Designing a nanobody against the flagellar motor switch protein FliG

Target, bacterial FliG: MFEDIVKLSNIALQRTLKEVDNDVLTMALKGTNEEISNKINANISKRLQELIKENMEYMGPVRVRDVEQAQQKIVNVIRKLEDEGEIEISRGGTDEEFVV

Starting nanobody, numbered sequentially rather than by an antibody scheme: QVQLAESGGGLVQAGGSLRLSCAASGRTSGLIFMGWFRQAPGKERDFVAGINIVTRRTYYADSVKGRFTITRDNYKNTLYLQMDSLKPEDTAVYYCKGEKVMLLDDVIIDVWGQGTLVTVSS

All structures and binding outcomes here were predicted by computation, and none came from an assay.

1. The first mutant changed serine 29 to asparagine in CDR1 and asparagine 52 to proline in CDR2. Ser29 had hydrogen-bonded to the backbone of target Lys18, and Asn52 to target Asn55. With both mutations, the complex was predicted to be far less stable. No reliable binding mode emerged. Proline cannot donate a hydrogen bond and restricts the backbone, but neither mutation was tested alone. The starting design remained the parent, the best design so far.

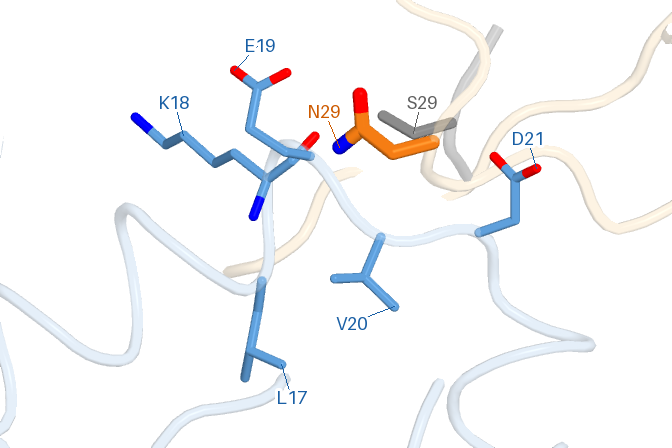
Serine 29 to asparagine beside target Lys18 and Glu19, with the old side chain gray, the new one orange and target residues blue. These views use one predicted model apiece and draw its polar contacts as dashes; the text goes by what most predictions agree on, which may be fewer bonds.

2. This mutant changed serine 29 to glutamine, again replacing the residue bonded to the backbone of target Lys18. One would expect it to bind more tightly than the parent. Gln29 lay against target Lys18, Glu19 and Val20 and formed a backbone-to-backbone hydrogen bond with Asn22, while binder Arg27 gained a bond to the Lys18 backbone. The longer, flexible side chain probably covered this polar surface better. The mutant became the parent.

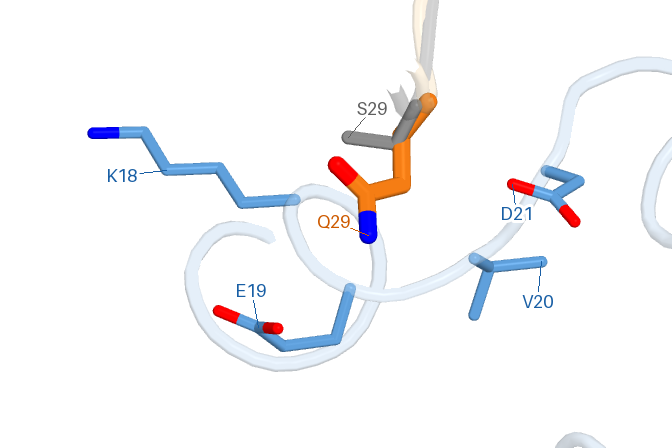
Serine 29 to glutamine near target Lys18, Glu19 and Val20.

3. In CDR2, arginine 57 was changed to lysine. Arg57 had rested against target Tyr58. Binding was presumably maintained at about the parent's level. Lys57 kept the contact, suggesting that either long, positively charged side chain could lie along the aromatic ring. The parent was retained.

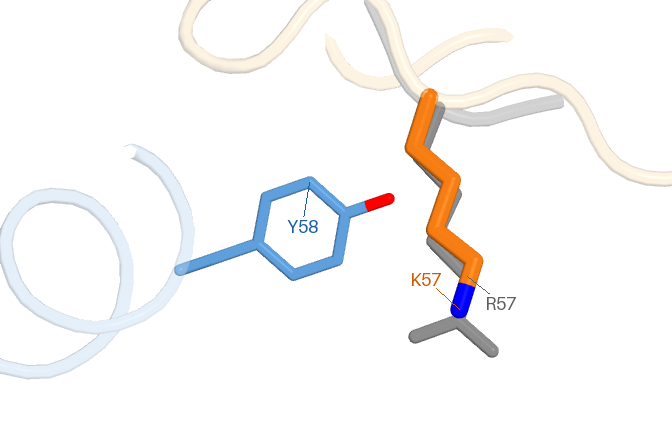
Arginine 57 to lysine beside target Tyr58.

4. In CDR1, glycine 30 was changed to threonine. The glycine backbone had hydrogen-bonded to target Asn22. The computed interface was far worse than the parent's, and the nanobody could not be placed with confidence. Threonine branches right beside the backbone and may have opposed a loop shape that glycine adopted easily. Gly30 stayed.

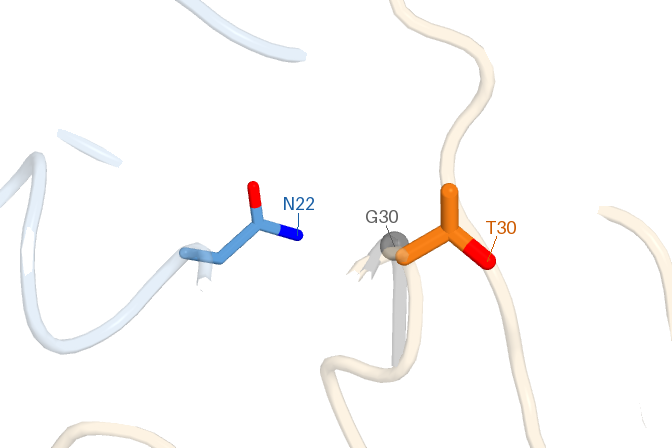
Glycine 30 to threonine beside target Asn22.

5. In CDR3, leucine 103 was changed to asparagine. Leu103 had nestled against target Leu17, Lys18 and Ile44, with its backbone bonded to that of Ser45. The predicted effect was to weaken binding greatly, leaving no dependable model of the complex. Asparagine is near leucine in size, but its polar amide was probably a poor match for these largely nonpolar surroundings. The mutation was dropped.

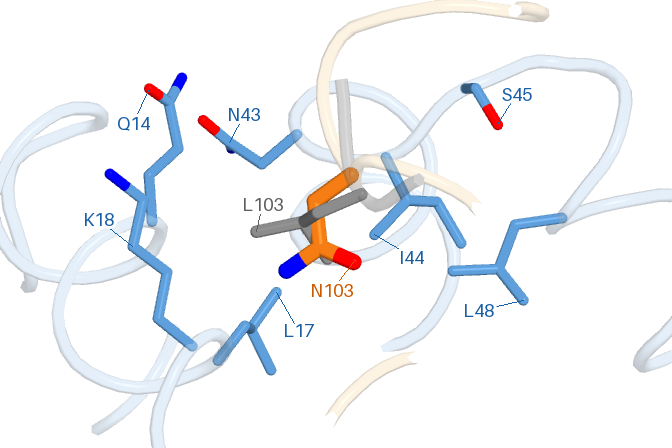
Leucine 103 to asparagine among target Leu17, Lys18, Ile44 and Ser45.

6. Next, leucine 103 was changed to tyrosine, at the same site against target Leu17, Lys18 and Ile44. The prediction was a far worse binder, again without a convincing placement. The rigid ring and its hydroxyl may have been too large for the space. Together with the asparagine mutant, this suggested that both size and nonpolar character mattered, and Leu103 was kept.

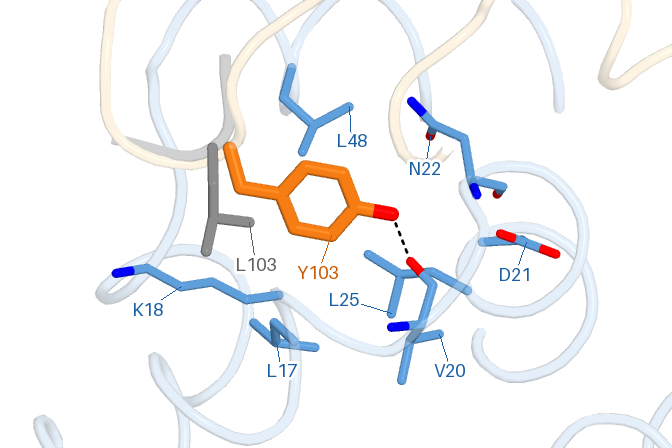
Leucine 103 to tyrosine near target Leu17, Lys18 and Val20.

7. This mutant changed glutamine 29 to phenylalanine. Gln29 had contacted target Lys18, Glu19 and Val20 and bonded to the Asn22 backbone. With phenylalanine, the modelled complex was less stable. The ring kept the packing and also reached Asp21, but the Asn22 bond disappeared, and binder Arg27 lost its bond to Lys18 and its salt bridge with Glu19. The ring probably shifted CDR1, trading polar bonds for less useful contact. The parent stood.

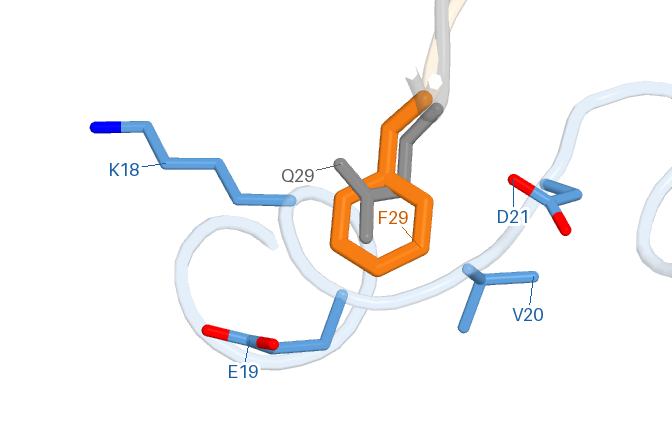
Glutamine 29 to phenylalanine beside target Lys18, Glu19, Val20 and Asp21.

8. Two mutations came together, glutamine 29 to valine and valine 54 to tyrosine. Gln29 had lain along target Lys18 to Val20, and Val54, in CDR2, against target Asn22, Asp23, Thr26 and Asn55. One would expect this mutant to bind far more weakly than the parent. Its position on the target was unresolved. Tyrosine may have crowded its site, or valine may have lacked glutamine's reach, but the effects could not be separated. Neither was kept.

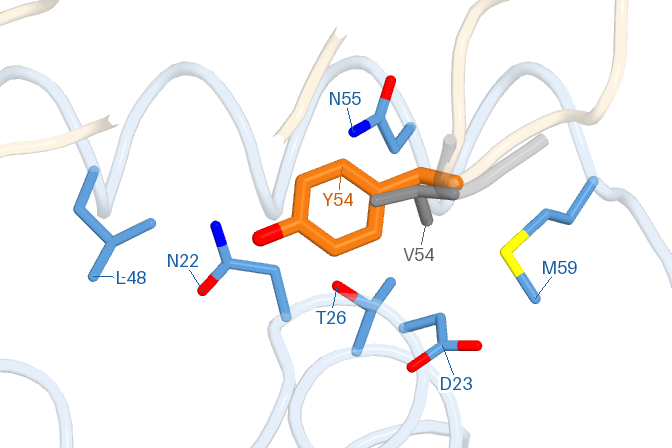
Valine 54 to tyrosine, laid onto the parent's pose near target Asn22, Asp23, Thr26 and Asn55.

9. A single mutation changed valine 54 to isoleucine, where valine had met target Asn22, Asp23, Thr26 and Asn55. Binding was presumably reduced. Ile54 touched the same residues, yet binder Arg27 lost its hydrogen bond to Lys18 and its salt bridge with Glu19. One extra carbon in a snug site may have nudged the whole nanobody, with the cost appearing in another loop. Val54 stayed.

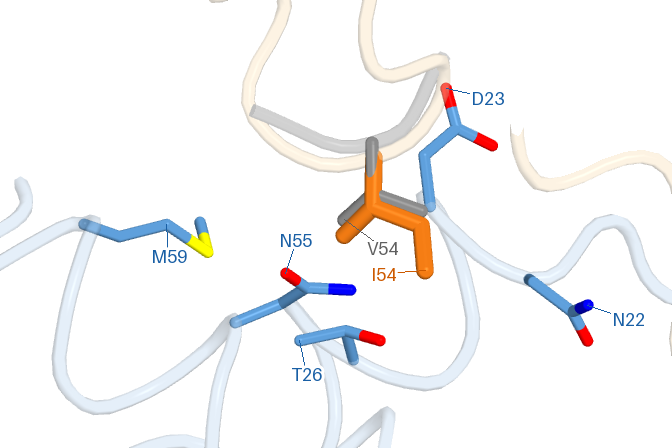
Valine 54 to isoleucine among target Asn22, Asp23, Thr26 and Asn55.

10. This mutant changed isoleucine 53 to valine in CDR2 and methionine 102 to glycine in CDR3. Ile53 had only grazed target Asp23, and Met102 had bonded to target Ser45 through its backbone. The computed interface was better than the parent's. Both contacts persisted, and the backbone of binder Leu31 gained a hydrogen bond to target Asn22. Smaller side chains may have let the loops settle, although neither mutation could be credited individually. Both were carried forward.

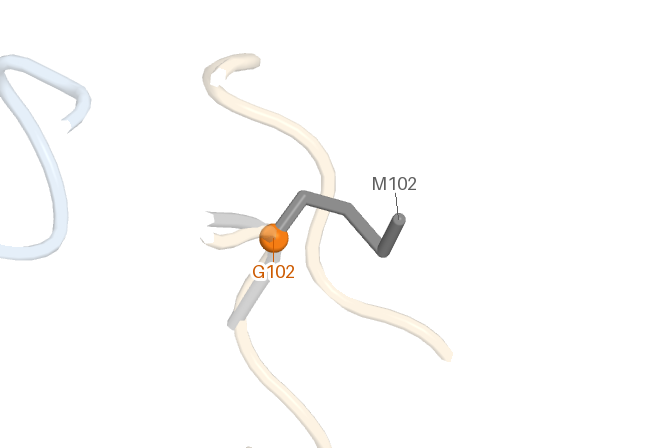
Methionine 102 to glycine, with no target residue close enough to be drawn.

11. Here arginine 57 was changed to phenylalanine and aspartate 106 to glutamate. Arg57 had leaned on target Tyr58, while Asp106, in CDR3, had touched target Arg47 and hydrogen-bonded to the backbone of Lys46 and Arg47. The pair was predicted to weaken binding severely, and no trustworthy complex was obtained. Glutamate keeps the charge, but its extra length may have misplaced the carboxylate. The new ring at position 57 could equally have been responsible. The parent was unchanged.

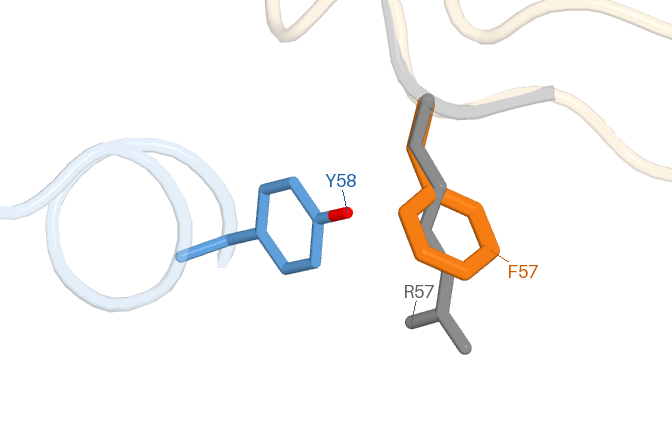
Arginine 57 to phenylalanine, laid onto the parent's pose beside target Tyr58.

12. In CDR3, valine 107 was changed to serine. Val107 had made no lasting contact with the target. The result was a better predicted binder. Ser107 only brushed target Arg47, but the backbone of binder Asp106 gained a hydrogen bond to that arginine, while the bond from binder Leu31 to Asn22 was lost. The benefit was probably indirect, with a small polar residue letting its neighbor sit more favorably. This mutant became the parent.

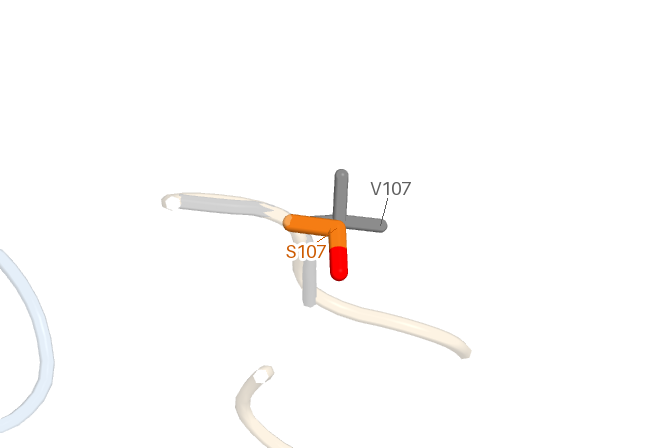
Valine 107 to serine, with no target residue near enough to be shown.

13. This mutant changed glycine 30 to histidine, replacing the residue whose backbone bonded to target Asn22. With histidine, the complex was predicted to be less stable. His30 nevertheless kept that bond, added one to the backbone of target Leu17 and pressed against Lys18 and Asn22. Binder Leu31 also regained its bond to Asn22. These contacts did not explain the decline, though a side chain here may have strained the loop. The parent was retained.

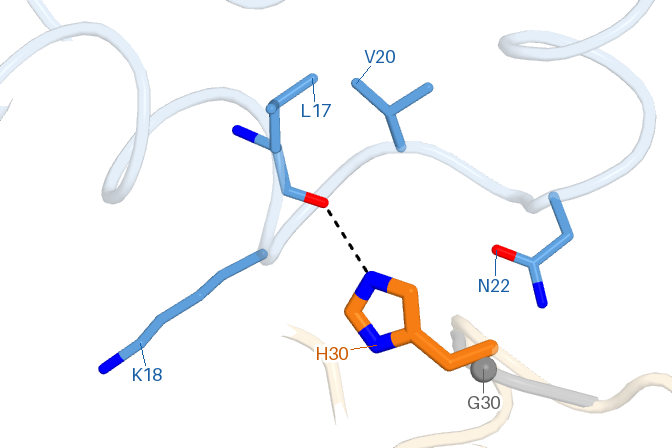
Glycine 30 to histidine near target Leu17, Lys18 and Asn22.

14. Next, serine 107 was changed to leucine. Ser107 had made only glancing contact with target Arg47. One would expect this mutant to bind more weakly than the parent. Leu107 found no steady partner, and the backbone bond from binder Asp106 to Arg47 disappeared. Valine and leucine had now both fared worse than serine and both lacked that bond, suggesting that a larger nonpolar residue here disfavored the loop's bound shape. Ser107 stayed.

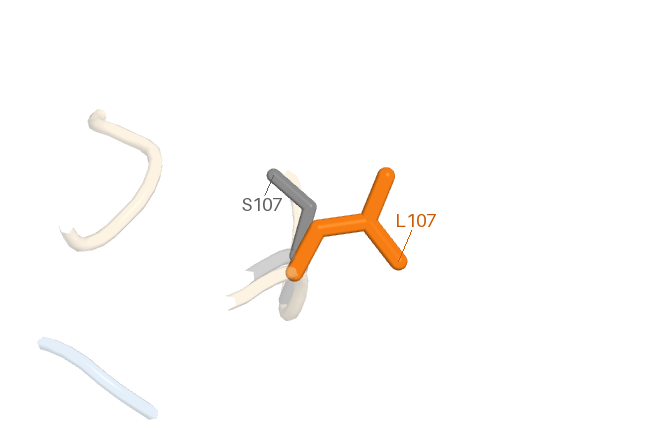
Serine 107 to leucine, with no target residue within drawing range.

15. This mutant combined glycine 30 to histidine with lysine 100 to isoleucine in CDR3. Gly30 had bonded to target Asn22, whereas Lys100 had no consistent target contact. Binding was presumably about the same as the parent's. His30 bonded to the Leu17 backbone and touched Lys18 but no longer held Asn22. Binder Gln29 instead bonded to the Asn22 backbone and reached Asp21, while Asp106 lost its backbone bond to Arg47. Since His30 alone had fared worse, Ile100 apparently offset its cost, although it too stayed clear of the target. Neither mutation was adopted.

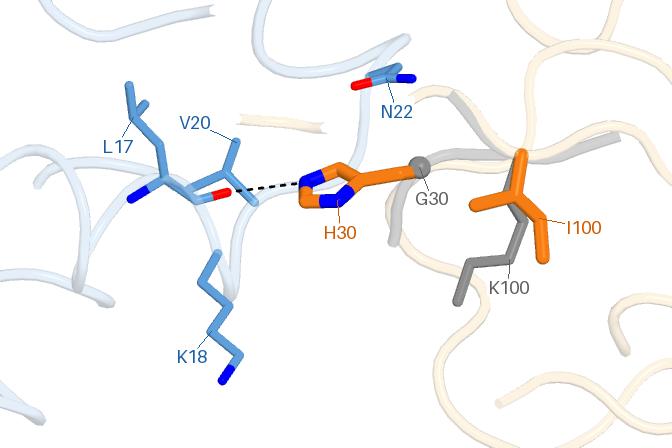
The glycine 30 to histidine and lysine 100 to isoleucine mutant, with target Leu17, Lys18, Val20 and Asn22 drawn.

16. In CDR2, valine 54 was changed to aspartate. Val54 had fitted against target Asn22, Asp23, Thr26 and Asn55. The computed interface was far worse than the parent's. Asp54 hydrogen-bonded to Asn55 and the Asp23 backbone, but lost Thr26 and brought its negative charge close to that of Asp23. Elsewhere, binder Gln29 parted from Val20, Gly30 from Asn22 and Val101 from Leu51. Charge repulsion probably outweighed the new bonds and loosened all three loops. The mutation was discarded.

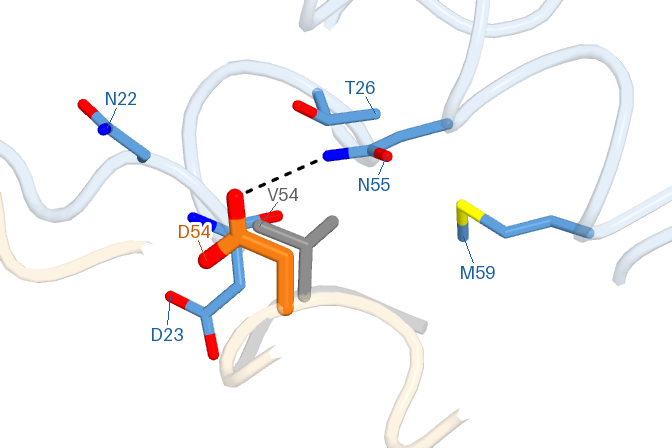
Valine 54 to aspartate among target Asn22, Asp23, Thr26 and Asn55.

The best design overall was mutant 12, which carried serine 29 to glutamine, isoleucine 53 to valine, methionine 102 to glycine and valine 107 to serine. It was predicted to bind far better than the starting nanobody, with a confidently modelled interface.

Final nanobody: QVQLAESGGGLVQAGGSLRLSCAASGRTQGLIFMGWFRQAPGKERDFVAGINVVTRRTYYADSVKGRFTITRDNYKNTLYLQMDSLKPEDTAVYYCKGEKVGLLDDSIIDVWGQGTLVTVSS

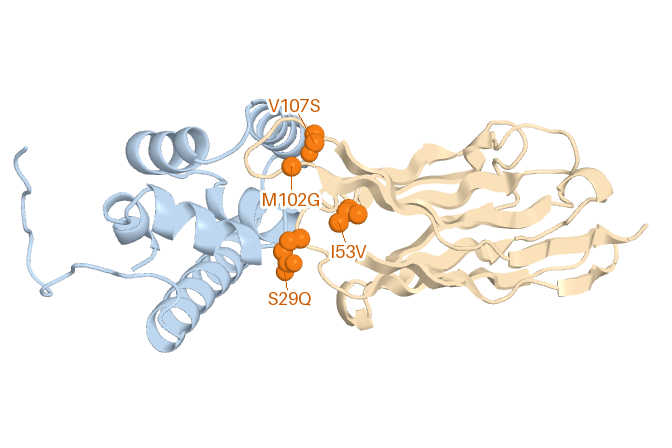
The whole final complex, with the target pale blue, the binder pale orange and side chains that differ from the start as orange spheres.

Against this target, the predictions favored closely fitting nonpolar side chains at two binder positions: leucine at 103, against target Leu17, Lys18 and Ile44, and valine at 54, against Asn22, Asp23, Thr26 and Asn55. Binder Ile32 and Val101, never varied, covered target Leu51.

Polar contacts surrounded these sites. In CDR1, the predictions favored flexible glutamine at 29 and glycine at 30, with Arg27 paired to target Glu19. In CDR2, Asn52 bonded to target Asn55, and either arginine or lysine at 57 suited Tyr58. In CDR3, the backbone bonded to target Ser45 and Asp106 held the backbone of Lys46 and Arg47, with a small polar serine preferred at 107. Val53 and Gly102 were favored only as a pair.

The predictions argued against a polar or aromatic residue at 103, extra bulk or negative charge at 54, phenylalanine at 29, threonine or histidine alone at 30, and larger nonpolar residues at 107. Added contacts at a mutated position did not ensure better predicted binding, particularly when bonds elsewhere were lost.